Interviewer: The target is a DUF4138 domain-containing protein from Flavobacteriaceae, possibly a single domain of it: MSKIYLLTIVFFSSLSFLSAQEIQIDTVKIGDKLIIGQPSSNSFIHIDIPRNNFVIKRGGLPNISSLQNQQVMVTDISYGKSTVVTFKNVSGKKFFKVYKTFSTNLDKALETGELMLHKSKV

The starting design is a 68-residue minibinder: SEFEIRMLTLHIETLQYLILRKIMETIEELEKGNFKKAKEHFQEAISATKRLAEKQAELVEAVIEFNN

Computed backbone of the complex, before any changes:
């Protein structure tokens, strides 16, 4: 038995003890709601935001702060080397008034807080 | 501010979810014998754990400021 299995089991057991309900972790799936959180810098670097000049050319308003705290719904998931999620505004309004959806690397967006879980528990 | 505390709380909860999922993915890849992928997932779990500690410290600061 590899020593790495033992370390993983110990670490997992400790984490489960601290958060017992976390052992039944729901995978993010189509229809799930998330929250657009905080940009990593001046703008989102993991959420795929079109450049401002492209937004303006389409007649849109590229206001990054308008995205923050918006509730979104997952419309598509692409699995592979990384998980890429596509999402829409739950309100039905287009992002920047012109884009129906944005996409992101889910894990990078969650780690940085660019996307966050929709709070329906705790 | 209340908004800052709410955003930090959501981010912390998101990081807790991500850490646990990455650990489960580490175990799954170990069982398949995919040691390179398992290592990658574990490194991502460690990175998220470091971020969690940073956000917990920020939350403490924000709570202290809010109560002053």
């Amino acid at each position: 038995m590899s020593k790495i299995y033992l370390l993983t089991i110990v670490f997992f057991s400790s984490l489960s003890f601290l958060s017992a309900q976390e052992i039944q972790i729901d995978t993010v799936k189509i229809g799930d709601k998330l929250i657009i959180g905080q940009p990593s810098s001046n703008s989102f670097i993991h959420i795929d935001i079109p450049r401002n000049n492209f937004v303006i050319k389409r007649g849109g308003l590229p206001n990054i702060s308008s995205l923050q705290n918006q509730q979104v719904m997952v419309t598509d998931i692409s699995y592979g080397k990384s998980t890429v999620v596509t999402f829409k505004n739950v309100s039905g309004k287009k992002f920047f008034k012109v884009y129906k959806t944005f996409s992101t690397n889910l894990d990078k967006a969650l780690e940085t807080g660019e996307l966050m879980l929709h709070k329906s528990k705790v | 501010s209340e908004f800052e505390i709410r955003m930090l709380t959501l981010h912390i909860e998101t990081l807790q979810y991500l850490i646990l999922r990455k650990i489960m993915e580490t175990i799954e890849e170990l069982e398949k014998g995919n040691f390179k992928k398992a290592k990658e997932h574990f490194q991502e779990a460690i990175s998220a754990t470091k971020r969690l500690a940073e956000k917990q410290a920020e939350l403490v600061e924000a709570v202290i400021e809010f109560n002053n």

Where does it sit?

Designer: Mainly against the target's helical Asp107, Leu110, Glu111 and Thr112, the strand residues Met116 and Leu117, and a loop around Ile25. The binder's first helix makes most of the contact, with help from its second. Every structure and binding outcome here is computed, not measured.

Interviewer: The first step changes the binder's first helix with Leu10Ala and Lys22Gln. What happens?

Designer: The design is a poorer predicted binder. Leu10 rests on the target's Met116, which alanine hardly reaches. Lys22 forms a salt bridge with the target's Asp107, while neutral glutamine offers only a hydrogen bond. The pose shifts too, and either loss could be responsible.

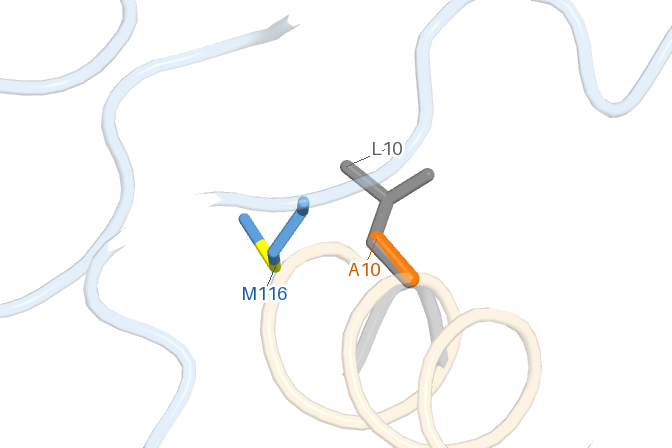
Leu10Ala beside the target's Met116, with the old side chain gray, the new one orange and target residues blue. Dashes in these pictures mark polar contacts in a single prediction; only those that persist from model to model count as bonds in the text.

Interviewer: What about Leu20Ile, in the same helix?

Designer: It ranks about level, so the start remains the running best. Both hydrophobic side chains lie against the target's Ile25. The salt bridge from binder Glu13 to target Lys119 disappears at no evident cost.

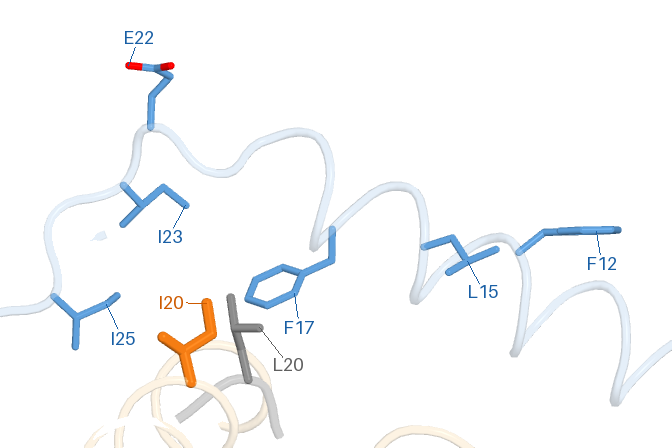
Leu20Ile with target residues including Ile23 and Ile25.

Interviewer: And Thr14Arg with Leu18Ile?

Designer: That pair is far less likely to bind, by the model, and has no reliable pose. Thr14 normally nestles against the target's Leu110, Met116 and Leu117 and hydrogen-bonds to the Leu117 backbone. Leu18 covers the target's Asp107, Leu110 and Glu111. Arginine may be too bulky for that snug spot, though isoleucine's different branching could also matter.

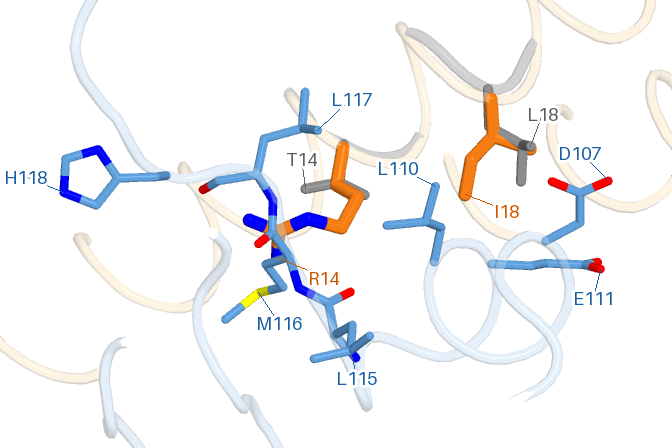
Thr14Arg and Leu18Ile, overlaid on the earlier pose, near the target's Leu110, Met116 and Leu117.

Interviewer: How do Arg6Ile and, in the second helix, Ala48Gly fare?

Designer: They rank lower, and the pose moves. Isoleucine cannot replace Arg6's hydrogen bond to the target's Asn69. Position 48 only grazes the target's Glu111 either way, but glycine tends to weaken helices, so both mutations are suspects.

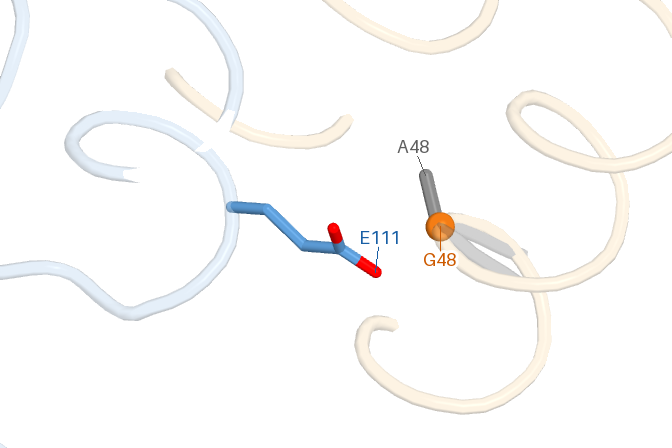
Ala48Gly near the target's Glu111.

Interviewer: What if it is Ala48Val, together with Arg51Ala?

Designer: The result is a poorer predicted binder. Valine now presses on the target's Glu111, while Arg51's light contact with Glu111 and Thr112 goes. The binder shifts, and its Ser47 loses a hydrogen bond to Glu111. Added bulk or lost positive charge might each unsettle this acidic patch.

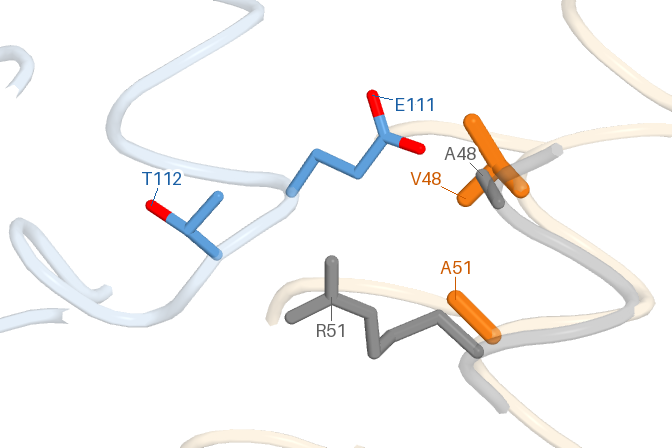
Ala48Val and Arg51Ala with the target's Glu111 and Thr112.

Interviewer: What does Leu10Arg do by itself?

Designer: It ranks higher and becomes the running best. Arginine keeps leucine's contact with the target's Met116, reaches Ile35, and hydrogen-bonds to the backbone of Leu117 and His118. Its long stem can pack while its tip donates hydrogen bonds, which probably explains the gain. The pose adjusts, giving up binder Glu13's salt bridge.

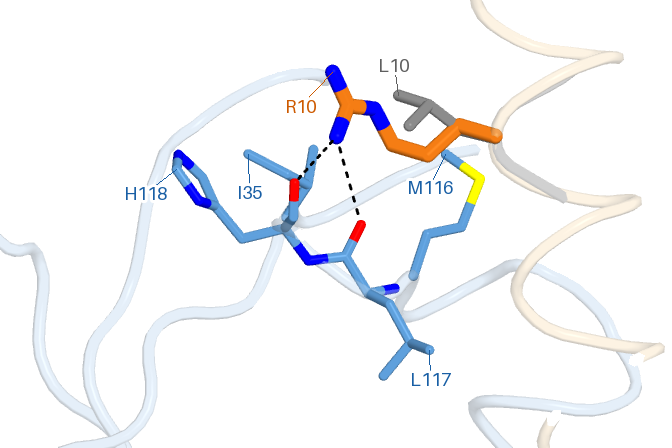
Leu10Arg among the target's Ile35, Met116, Leu117 and His118.

Interviewer: On that background, what about Arg21Lys?

Designer: The ranking is essentially unchanged, and Arg21 stays. Lysine preserves the salt bridge to the target's Asp107, so either positive side chain seems to serve, even though binder Tyr17 loses its hydrogen bond to the backbone of target Asp26.

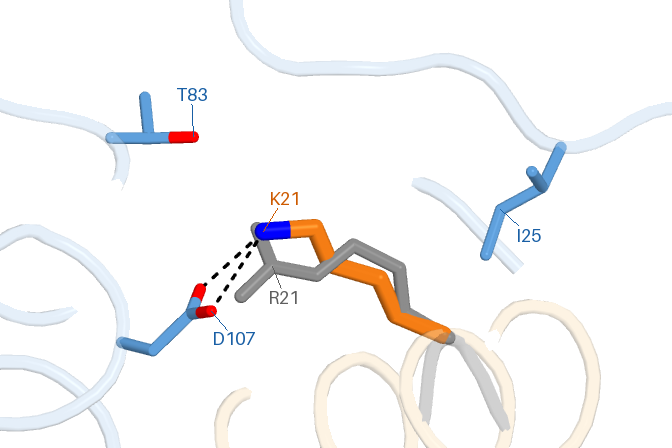
Arg21Lys with the target's Ile25, Thr83 and Asp107.

Interviewer: Next come His11Tyr and Glu28Arg, both in the first helix.

Designer: They rank about the same and are not carried forward from this step. His11 hydrogen-bonds to the backbone of the target's Glu111 and Gly113. Tyrosine adds the Thr112 backbone and packs against Glu111, in a shifted pose. Position 28 has no lasting target contact with either residue. The contacts don't explain why a richer interface earns nothing.

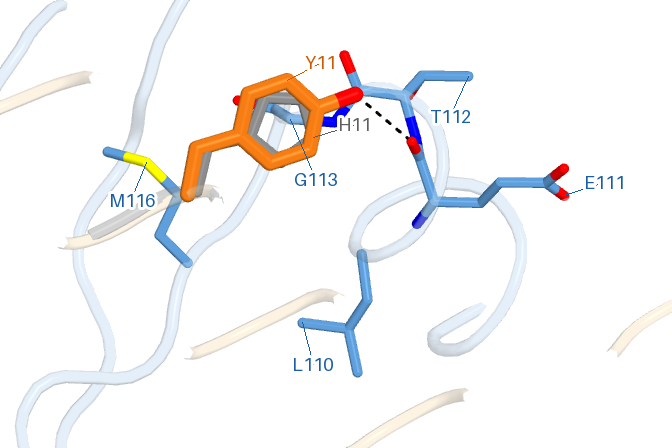
His11Tyr beside the target's Glu111, Thr112, Gly113 and Met116.

Interviewer: And Tyr17Met alone?

Designer: It is a much poorer predicted binder. Tyr17 lies against the target's Leu110, Leu117, Lys121 and Val122 and hydrogen-bonds to the Asp26 backbone. Methionine retains only Leu117, and the pose changes. Since Arg21Lys sheds that hydrogen bond without penalty, the ring's broad packing is probably the greater loss.

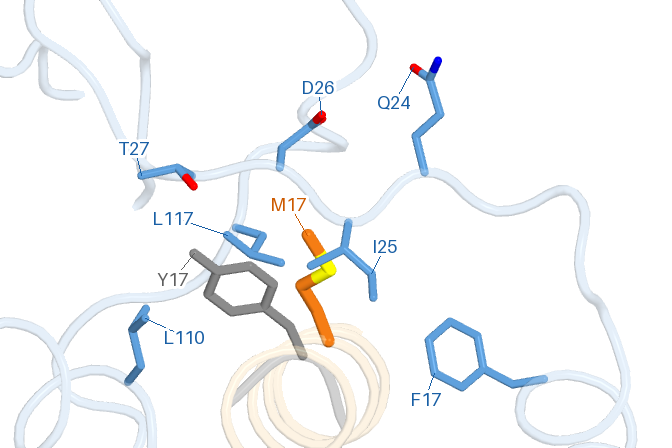
Tyr17Met with the target's Asp26, Leu110 and Leu117.

Interviewer: How about Glu13Tyr with Thr14Ser?

Designer: That ranks far lower, with no dependable placement on the target. Glu13 only brushes the target's Leu117 in the running best, whereas Thr14 is central. Serine keeps the hydroxyl but lacks threonine's methyl, which may be needed for packing. A bulky tyrosine next door could also interfere.

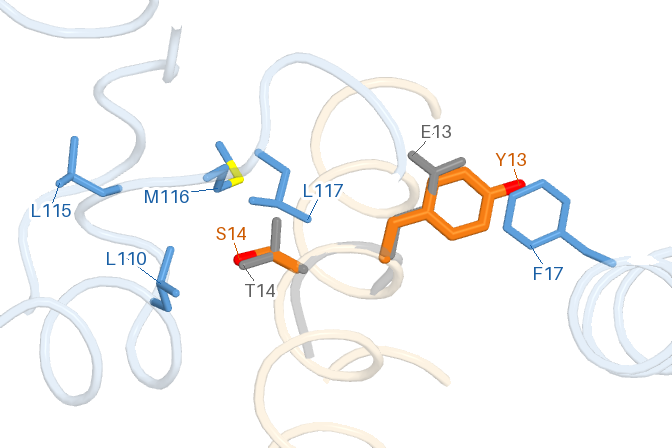
Glu13Tyr and Thr14Ser, overlaid on the earlier pose, near the target's Leu110, Met116 and Leu117.

Interviewer: What comes of Arg10Leu with Phe42Asn?

Designer: The design is less likely to bind, by the model. Leucine falls back to touching just the target's Met116, without arginine's backbone hydrogen bonds, which agrees with the earlier single mutation. Position 42, in the second helix, makes no stable target contact, though replacing phenylalanine could affect the binder's fold.

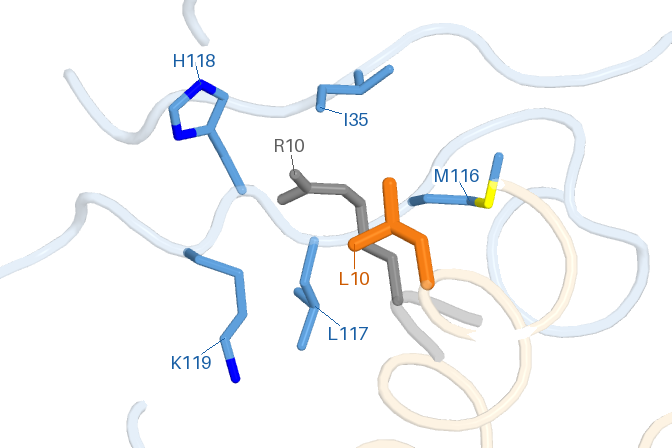
Arg10Leu with the target's Ile35, Met116, Leu117 and His118.

Interviewer: And Phe3Ala with Ile64Val, near the binder's two ends?

Designer: The ranking holds steady, and neither is kept. Phe3 only skims the target's Gln38 and Asn69, and alanine loses even that. Position 64 has no persistent target contact before or after. Both seem peripheral.

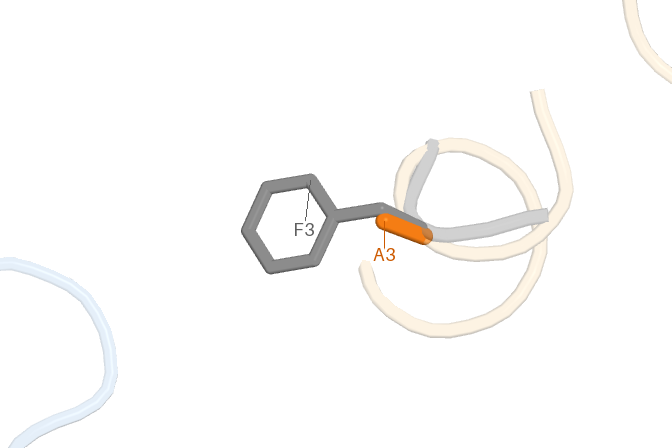
Phe3Ala, with no target residue close enough to be drawn.

Interviewer: What about Leu20Arg with Gln56Lys?

Designer: This is a better predicted binder, and both mutations join the running best. Yet Leu20's packing on the target's Ile25 and Val122 gives way to a glancing contact with Lys121, and position 56, in the second helix, has no regular target contact. The contacts don't account for the gain, and neither mutation can take sole credit.

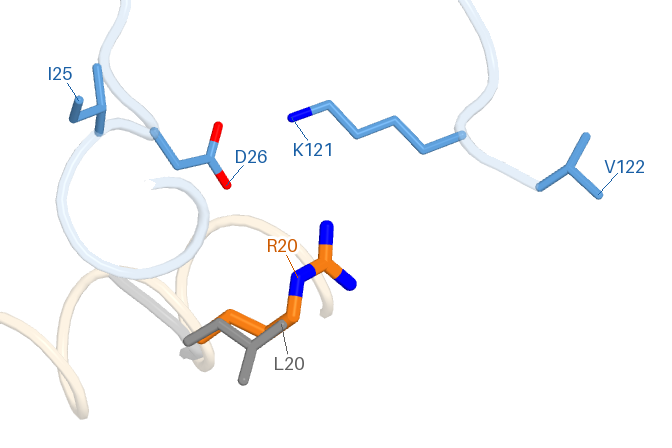
Leu20Arg near the target's Ile25, Asp26, Lys121 and Val122.

Interviewer: Then Glu13Asn with Leu15Asn?

Designer: They rank much lower, and the model cannot place the binder with confidence. Glu13 is marginal, near the target's Leu117 and Ser120, while Leu15 leans on Glu111. Asparagine is polar and a weak helix former, so the pair may cost both packing and helix stability.

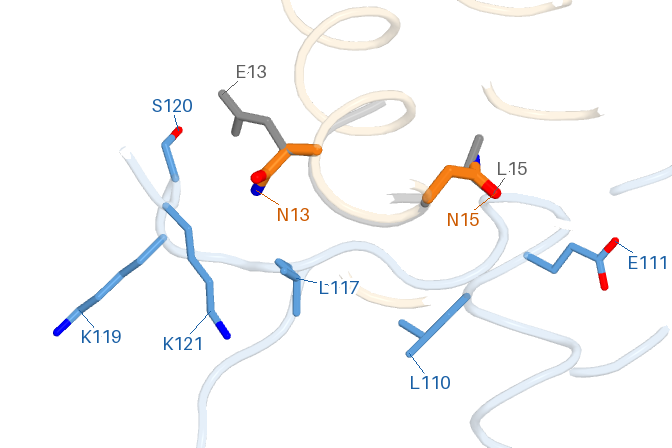
Glu13Asn and Leu15Asn, overlaid on the earlier pose, near the target's Glu111, Leu117 and Ser120.

Interviewer: How do Arg21Gln and Ser47Ala do?

Designer: By the model, binding becomes far less likely, and no trustworthy pose emerges. Glutamine cannot form Arg21's salt bridge to the target's Asp107, and alanine lacks the hydroxyl that Ser47 offers Glu111. Lysine's adequacy at 21 fits a need for positive charge, but the two losses cannot be separated.

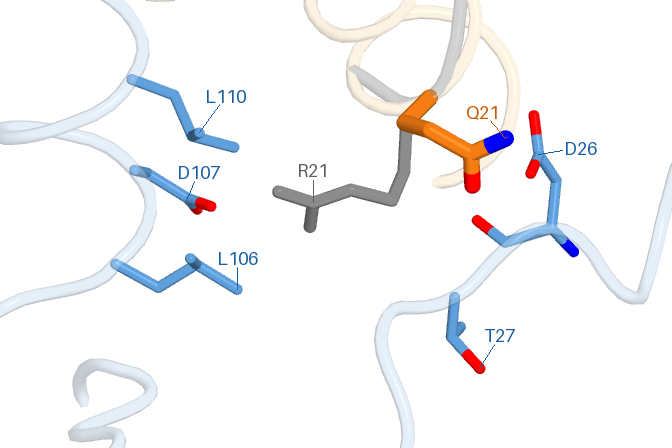
Arg21Gln, overlaid on the earlier pose, near the target's Asp107 and Leu110.

Interviewer: What happens when His11Tyr and Glu28Arg go onto the present running best?

Designer: This time they rank higher, and both are kept. Tyrosine again extends histidine's hydrogen bonding to the target's Thr112 backbone and packs along Glu111, Thr112, Gly113 and Met116. Arg28 now lies against the target's Ile25, where Glu28 has no firm contact. The background differs only by Arg20 and Lys56, so perhaps removing Leu20 leaves Ile25 free for Arg28. Neither mutation is tested alone.

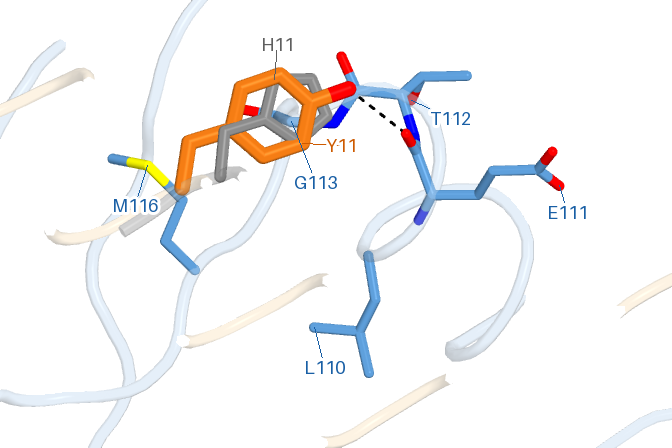
His11Tyr with the target's Glu111, Thr112, Gly113 and Met116.

Interviewer: Which design is best overall?

Designer: That one, carrying Leu10Arg, His11Tyr, Leu20Arg, Glu28Arg and Gln56Lys. It is a far better predicted binder than the start, with a confidently modelled interface.

Its sequence is: SEFEIRMLTRYIETLQYLIRRKIMETIRELEKGNFKKAKEHFQEAISATKRLAEKKAELVEAVIEFNN

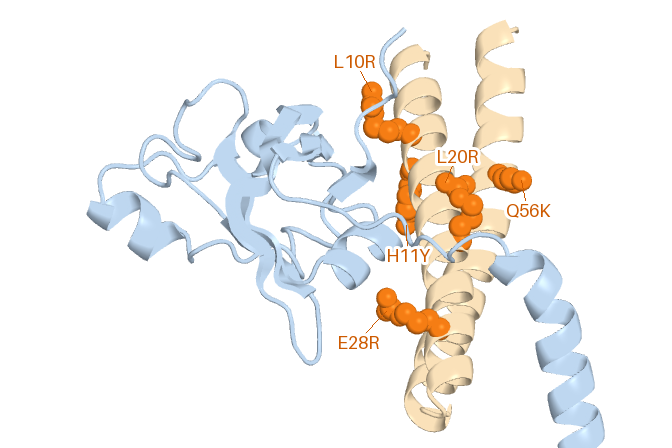
The final complex, with the target pale blue, the binder pale orange and side chains that differ from the start as orange spheres.

Interviewer: So what does this target want from a binder?

Designer: The predictions favor a helix whose side chains both pack and hydrogen-bond to the target's backbone. The clearest cases are binder Arg10, along target Met116 and Leu117, and Tyr17, against Leu110 and Leu117. With less direct evidence, they favor compact Thr14, hydrophobic Leu15 and Leu18, and, in the right background, Tyr11 with Arg28. The target's acidic residues appear to want positive charge at binder positions 21 and 22, facing Asp107, and a hydrogen-bond donor at 47, facing Glu111. Binder positions 3, 20 and 64 look more forgiving.

The predictions argue against giving up the ring at 17. They also caution, from paired mutations only, against shortening position 10, resizing Thr14, putting asparagine in the middle of the binding helix, or stripping away the partners of Asp107 and Glu111.